Side-chain replacements in a minibinder against a DUF2019 protein

The target was a DUF2019 domain-containing protein from Hyphomicrobiales.

Target sequence: MRSRASLIELDSTDALVEEFEKICLDQYECLLDRKIARYNRLVDKIIIILDELKLRSERQRLLPLLSHKNRQVRYQAAMATLLVAPARAKEALERLSKSHEFPQAADASIALDKLADGSFVPS

Starting binder sequence: MNEGLKKRVLDKIAEKEELPEELAADIEAAENALEFFQLVYRFIRREKKKAVAADDEEHLELLAELVDFMADVYKQYRAEEGIGDFKYGQ

Modelled complex:
Amino acid sequence: MRSRASLIELDSTDALVEEFEKICLDQYECLLDRKIARYNRLVDKIIIILDELKLRSERQRLLPLLSHKNRQVRYQAAMATLLVAPARAKEALERLSKSHEFPQAADASIALDKLADGSFVPS
Amino acid sequence: MNEGLKKRVLDKIAEKEELPEELAADIEAAENALEFFQLVYRFIRREKKKAVAADDEEHLELLAELVDFMADVYKQYRAEEGIGDFKYGQ
């Protein structure tokens, strides 16, 4: 596959948000299918998109995804928007944690603990 | 599936909750860690509904302790499986 970094630099912000959602849905299926290597490659693609949105100052465009029906999309959108909307993002993580729907509930709990003790600082 | 990890979780549940026979059988039959975690979190959801309905604050606190324990166990599982997500502690 071609480098997504070069393609993403040319894509509209709407296209970046759409790709972010698609990648998160793919990750959800990877967790169900135990495709860990693919899951990790998708993390790399998410980082590329988030870096580009940060350069454009448009990370807030992911905020509507905090209400997405898929919990992996909600989790990743929450992590992605902690810097630009910390209260809303933290609330989304708390809802995921309290839902006890695995694995996003566990991931959200870990993230909240790391935010609280300062071992994770959003960027 | 790491059998030591399964035993740790089952022992922890027994400290705090009585494990229904049906759930114990499902957990024993679980073929991988993800199935195991799903079953335990399903148990937690069921017990939380019961505790809320009964306004049982002590039960809710015991469930919260179990959830914290499960997050630690899951963190170990992620490390063992190489599941990446984010870099923390930088």
């Amino acid at each position: 596959m071609r480098s997504r970094a070069s393609l993403i630099e040319l894509d509209s912000t709407d296209a970046l948000v759409e790709e972010f959602e698609k990648i998160c849905l793919d990750q959800y299926e990877c967790l169900l299918d135990r495709k860990i290597a693919r899951y990790n490659r998708l993390v790399d693609k998410i980082i590329i998109i988030l870096d580009e949105l940060k350069l454009r100052s448009e990370r807030q465009r992911l905020l509507p995804l905090l209400s997405h029906k898929n919990r992996q999309v909600r989790y990743q959108a929450a992590m992605a928007t902690l810097l630009v909307a910390p209260a809303r993002a933290k609330e989304a993580l708390e809802r995921l944690s309290k839902s006890h729907e695995f694995p996003q509930a566990a991931d959200a709990s870990i993230a909240l603990d790391k935010l609280a003790d300062g071992s994770f600082v959003p960027s | 599936m790491n059998e030591g990890l399964k035993k740790r979780v089952l022992d922890k549940i027994a400290e705090k909750e009585e494990l229904p026979e049906e759930l114990a059988a499902d957990i024993e039959a679980a073929e991988n860690a993800l199935e195991f975690f799903q079953l335990v979190y399903r148990f937690i959801r069921r017990e939380k509904k019961k505790a809320v309905a009964a306004d049982d604050e002590e039960h809710l606190e015991l469930l919260a302790e179990l959830v914290d324990f499960m997050a630690d166990v899951y963190k170990q599982y992620r490390a063992e499986e190489g599941i990446g997500d984010f870099k923390y502690g930088q």

All structures were modelled, and each gain, loss or tie in binding was computed rather than measured.

The first candidate, Tyr41Leu in the binder's helix 3, underperformed badly in silico. The tyrosine had rested against the target's His100 and Phe102, whereas leucine gave no reliable bound model. Those two rings probably need a broad aromatic partner.

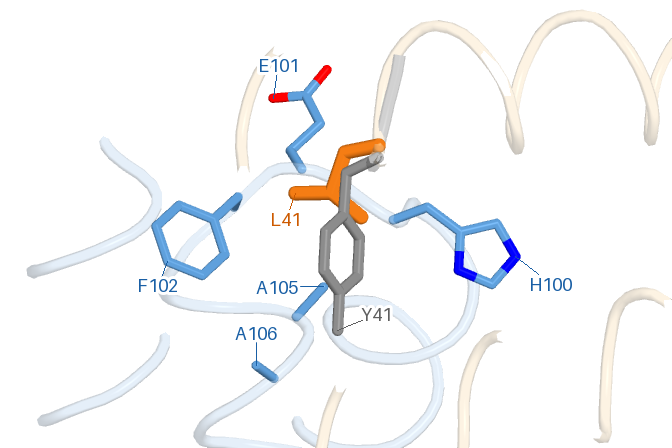
Tyr41Leu overlaid on the earlier pose near target His100 and Phe102, with the old side chain gray, the new one orange and target residues blue. Dashes in these pictures mark polar contacts in a single prediction; the text follows the consensus of the predictions, so the two can differ.

With Tyr41His, predicted affinity also fell sharply. Histidine kept the target's Phe102 but lost His100, as did the binder's Ile44, and Arg45 lost its hydrogen bond there. A smaller, more polar ring apparently could not span both partners.

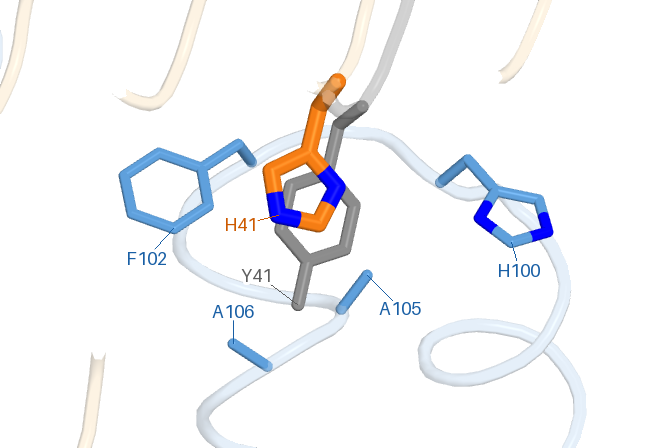
Tyr41His with target His100, Phe102 and Ala106.

Tyr74Arg, in helix 4, underperformed by a wide margin. This tyrosine had lain against the target's Phe102, Ala106, Asp107 and Ile110 and hydrogen-bonded to Asp107. Arginine could in principle pair with the aspartate, but no dependable pose emerged, suggesting that the ring's packing was needed.

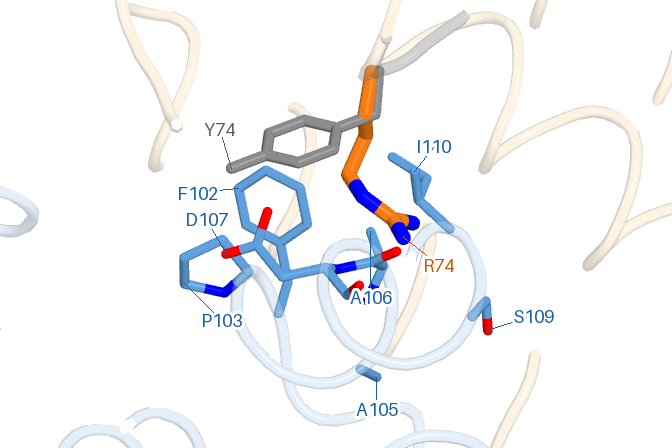
Tyr74Arg overlaid on the earlier pose near target Phe102, Asp107 and Ile110.

Pairing Asn32Ile, in a loop, with Arg45Phe, in helix 3, cut predicted affinity steeply. Isoleucine only grazed the target's Arg34, which asparagine had leaned on. Phenylalanine still touched the target's His100 but could not donate arginine's hydrogen bond to its backbone, and the binder's Tyr41 and Ile44 both lost that histidine. Either replacement could have been responsible.

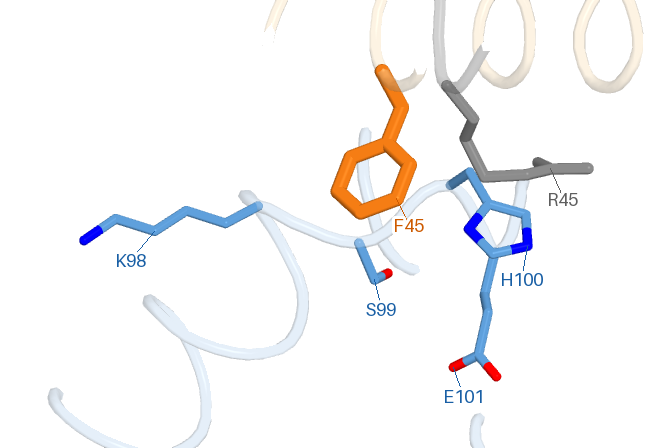
Arg45Phe with target Ser99, His100 and Glu101.

Gln38Arg and Lys48Gln, both in helix 3, together fell far short of the working design in silico. Arg38 scarcely reached the target's Phe102, where glutamine had packed, and the shorter Gln48 lost lysine's hydrogen bond to the backbone of target Lys98. The helix's hold on target His100 also loosened, though the two effects could not be separated.

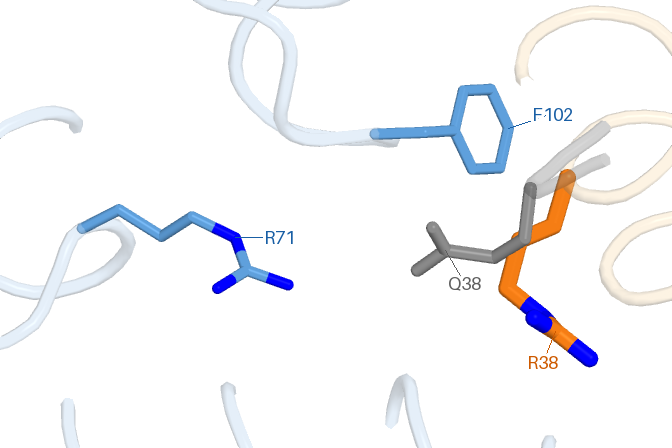
Gln38Arg with target Arg71 and Phe102.

Phe86Trp, in the C-terminal loop, left predicted affinity about level. Phenylalanine had touched the target's Met79, while the larger indole also reached Leu50, Ala80 and Phe120 and hydrogen-bonded to Gln76. The site evidently had room, but the extra contacts brought no clear benefit, and the replacement was not kept.

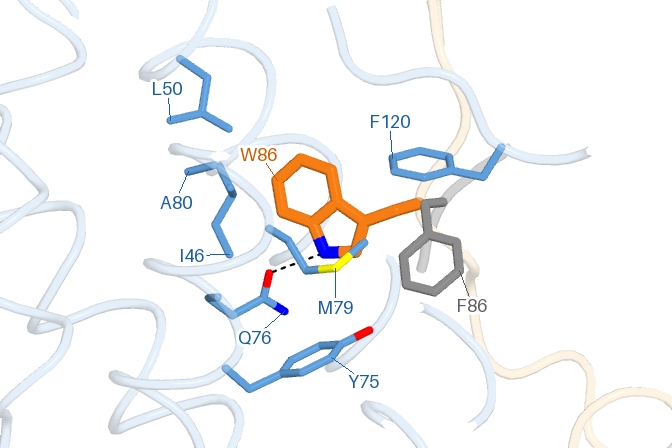
Phe86Trp with target Leu50, Gln76, Met79 and Phe120.

Predicted affinity fell with Leu34Ile in helix 3 plus Glu81Arg in helix 4. Leucine had bridged the target's Arg34 and Phe102, but isoleucine, which branches nearer the backbone, kept only Phe102. Glu81 had merely brushed the target's Ile36, and arginine found no lasting partner. The lost bridge was a plausible but untested cause.

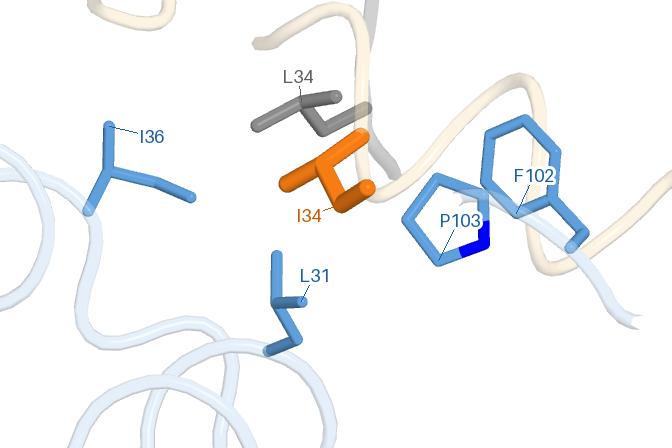
Leu34Ile, with the old binder overlaid on the new pose, near target Leu31, Ile36 and Phe102.

Tyr41Glu with Phe86Val underperformed heavily, and the complex could not be modelled with confidence. One replacement put a charge where a ring had met the target's His100 and Phe102, and the other shrank the side chain facing its Met79. The earlier results at position 41 made glutamate a likely contributor, though valine may have hurt too.

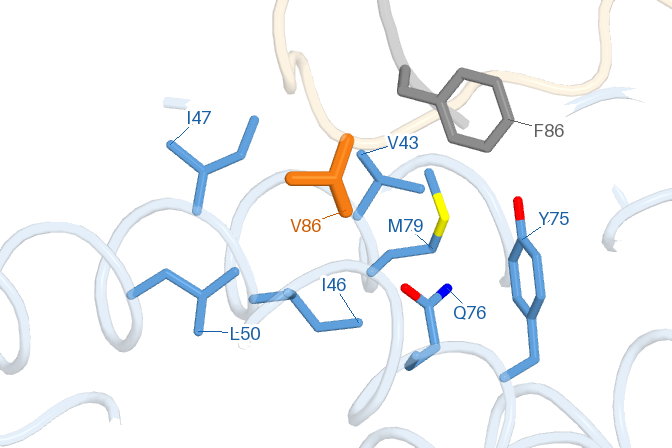
Phe86Val with target Ile46, Leu50 and Met79.

A large predicted loss also followed Arg45Tyr with Ile83Val. Arg45 had hydrogen-bonded to the backbone of target His100, and Ile83, in the C-terminal loop, had nestled against the target's Ile36 and Tyr39. With no trustworthy pose, the effects of the stiff ring and the shortened hydrophobic side chain could not be told apart.

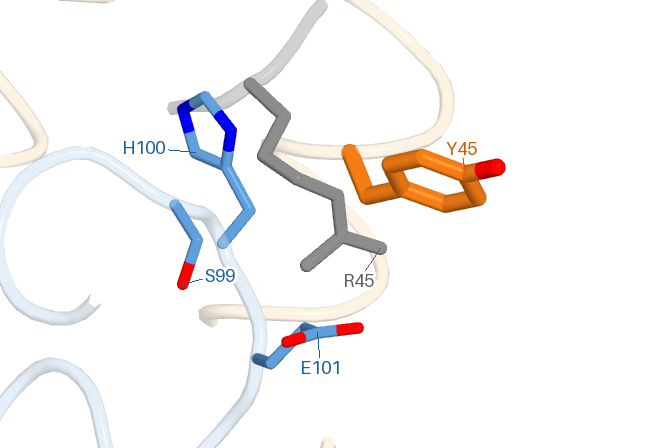
Arg45Tyr with target Ser99, His100 and Glu101.

Gly82Leu, just past helix 4, sent predicted affinity far down. The glycine backbone had hydrogen-bonded to the target's Asn40, and leucine yielded no convincing complex. Glycine can adopt backbone angles that are costly for other residues, and this turn may depend on them.

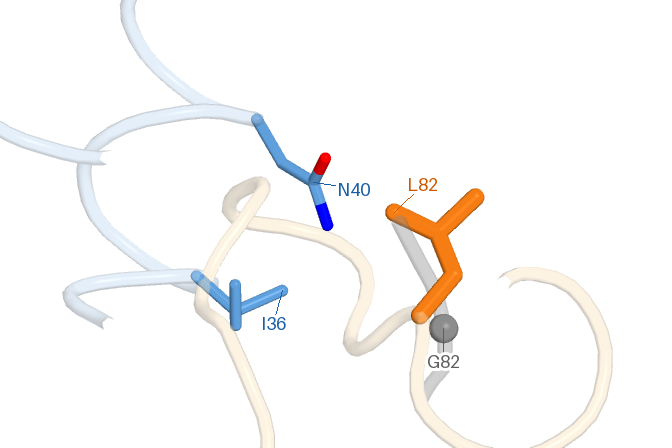
Gly82Leu overlaid on the earlier pose near target Ile36 and Asn40.

Next door, Ile83Ser performed much worse in silico. Serine lost the packing against the target's Ile36 and Tyr39, and the binder shifted. New salt bridges, from binder Arg45 to target Glu101 and binder Lys75 to target Asp113, did not compensate. The isoleucine seemed to act as a hydrophobic anchor for the loop.

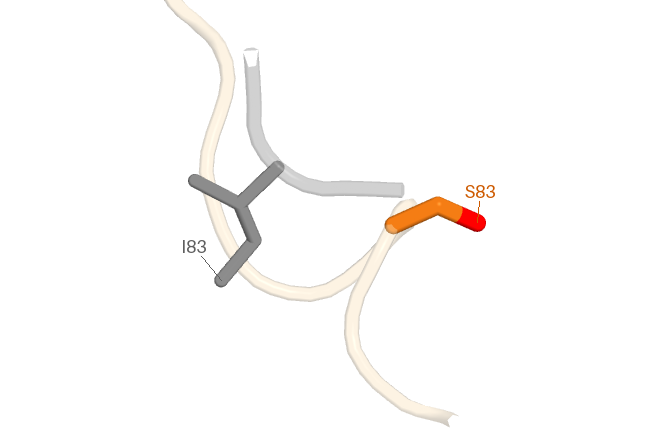
Ile83Ser, with the old binder overlaid on the new pose and no target residue near enough to draw.

Arg78Lys, in helix 4, raised predicted affinity and became the working design. Lysine preserved arginine's salt bridge to the target's Asp107, while the binder's Tyr74 lost its hydrogen bond to that aspartate and its contact with target Ile110. These changes offered no obvious reason for the gain.

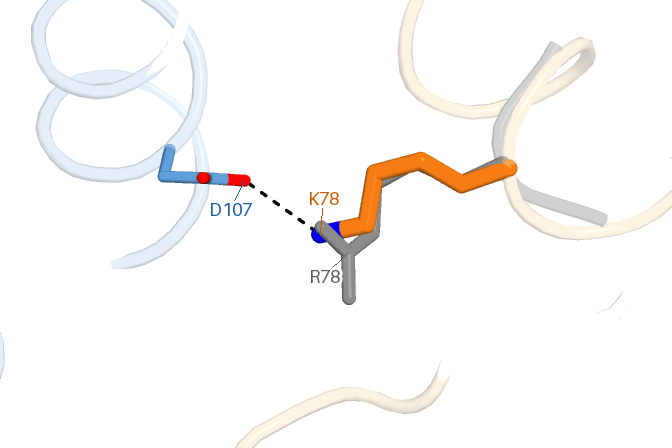
Arg78Lys with target Asp107.

On that new background, Lys78Met underperformed severely. Methionine is similar in length but uncharged, so the salt bridge vanished, leaving only glancing contact with the target's Asp107 and Ile110. Positive charge was the likely requirement, since both arginine and lysine had served.

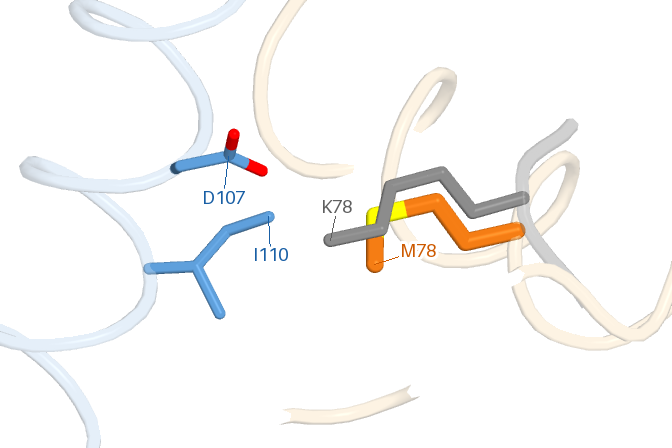
Lys78Met with target Asp107 and Ile110.

Phe37Met in helix 3 with His59Phe in helix 4 outperformed the working design in silico, and both were carried forward. The flexible methionine lay against the target's Phe102 just as phenylalanine had, and position 59 made no persistent target contact in either form. The contacts did not explain the improvement, and neither replacement could be credited alone.

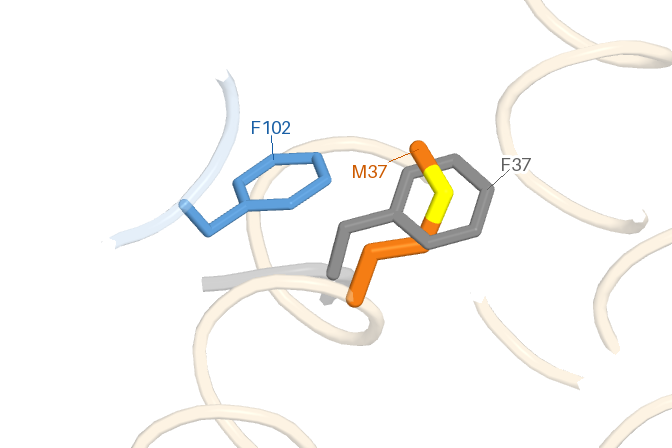
Phe37Met with target Phe102.

Ile44Met, in helix 3, lowered predicted affinity. Methionine kept isoleucine's packing on the target's His100 and added a hydrogen bond to it through the binder's backbone, but the binder's Arg45 lost its own bond to that residue. The rearrangement may have been a poor trade, despite some new packing nearby.

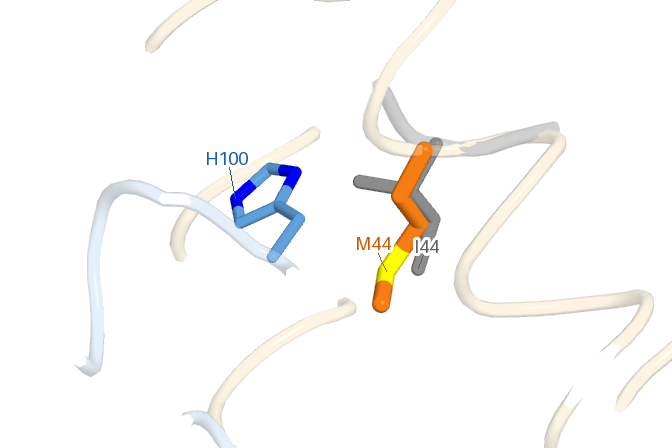
Ile44Met with target His100.

Glu81Met with Gly82Asn, where helix 4 meets the loop, brought a steep predicted decline. Methionine skimmed the target's Ile36 much as glutamate had, and Asn82 retained the backbone hydrogen bond to target Asn40. Lost contacts therefore did not account for it. A need for glycine would fit both replacements tried at 82, but Met81 could not be ruled out.

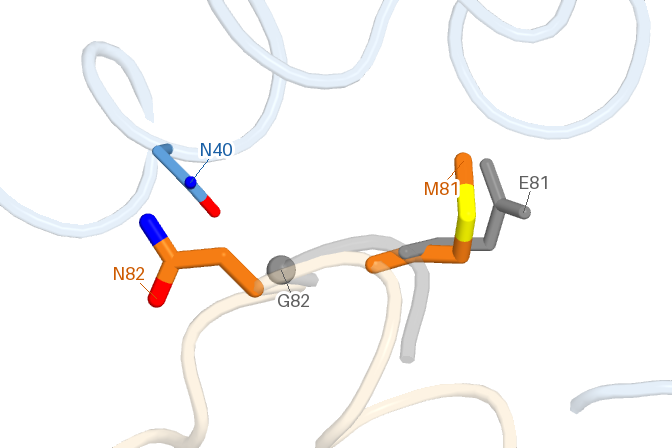
Gly82Asn and Glu81Met with target Asn40.

Predicted affinity rose with Ala71Val, in helix 4, which joined the working design. Alanine had hardly reached the target's Ala106, Ser109 and Ile110, whereas valine sat against the latter two. The binder's Tyr74 also regained its hydrogen bond to target Asp107 and its packing on Asp107 and Ile110. The two added methyl groups probably filled a gap and steadied the neighbouring ring.

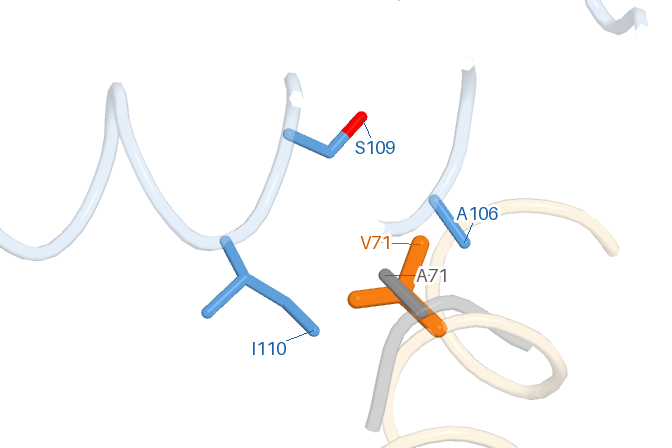
Ala71Val with target Ala106, Ser109 and Ile110.

Asn32Arg combined with Leu34Ile ranked far below the working design in silico. Arg32 still touched the target's Arg34 but brought two positive charges together, and Ile34 again lost that arginine while keeping target Phe102. Both could have hurt, and new contacts from the binder's Phe86 and Tyr88 did not offset the loss.

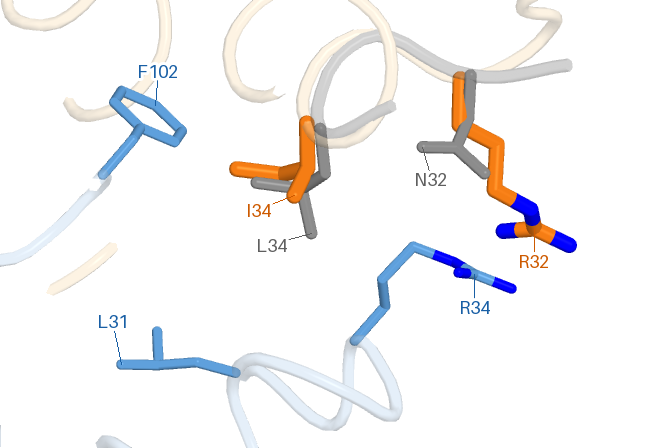
Leu34Ile and Asn32Arg with target Leu31, Arg34 and Phe102.

Asn32Pro alone caused a large drop in predicted affinity. Proline met the target's Arg34 as asparagine had, so the contacts gave no explanation. Asparagine often caps the start of a helix, and losing such a role just before helix 3 would fit all three replacements tried here.

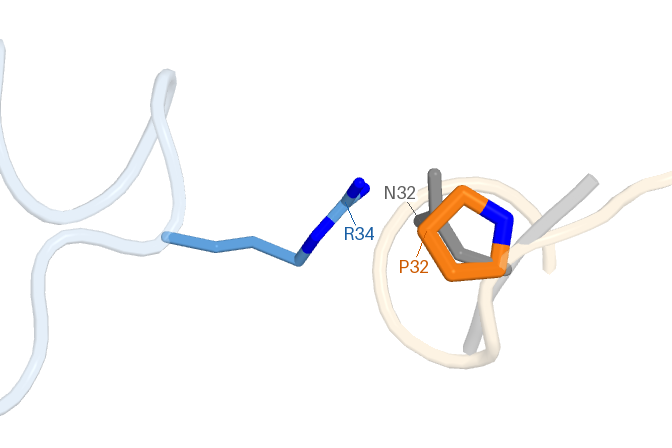
Asn32Pro with target Arg34.

The best design overall carried Phe37Met, His59Phe, Ala71Val and Arg78Lys. It far outperformed the starting binder in silico, and its interface was modelled with confidence.

Final binder sequence: MNEGLKKRVLDKIAEKEELPEELAADIEAAENALEFMQLVYRFIRREKKKAVAADDEEFLELLAELVDFMVDVYKQYKAEEGIGDFKYGQ

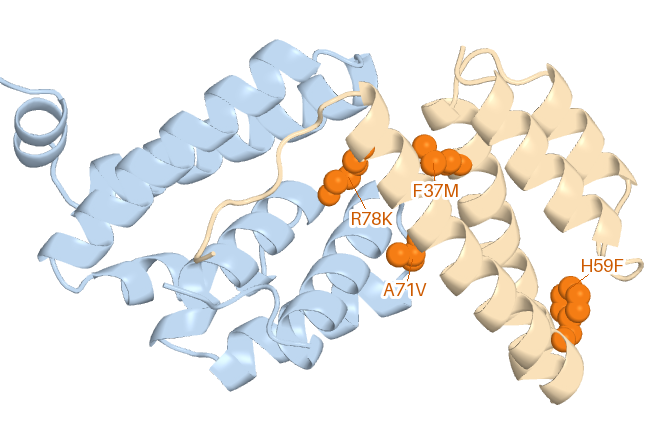
The whole final complex, with the target pale blue, the binder pale orange and side chains that differ from the start as orange spheres.

The predictions favored a binder that surrounds the target's His100 and Phe102, with tyrosine at binder position 41 spanning both. Around it they favored keeping Leu34, Gln38, Ile44 and Arg45, although only Ile44 was tested alone, and they accepted methionine at 37. Along the target helix bearing Asp107 and Ile110, they preferred a compact hydrophobic valine at binder position 71, tyrosine at 74 and a positive charge at 78, with lysine ahead of arginine. In the binder's loops, they favored Asn32 beside target Arg34, Gly82 beside target Asn40, a hydrophobic Ile83 against target Ile36 and Tyr39, and either phenylalanine or tryptophan at 86 against target Met79.

The models argued against giving up either of those tyrosines, neutralizing position 78, making position 83 small and polar, or replacing Asn32 or Gly82. Positive charge beside the target's Arg34 also looked risky. Extra contacts alone did not reliably raise predicted affinity, and every change that was kept left the binder's Tyr41, Tyr74 and loop anchors in place.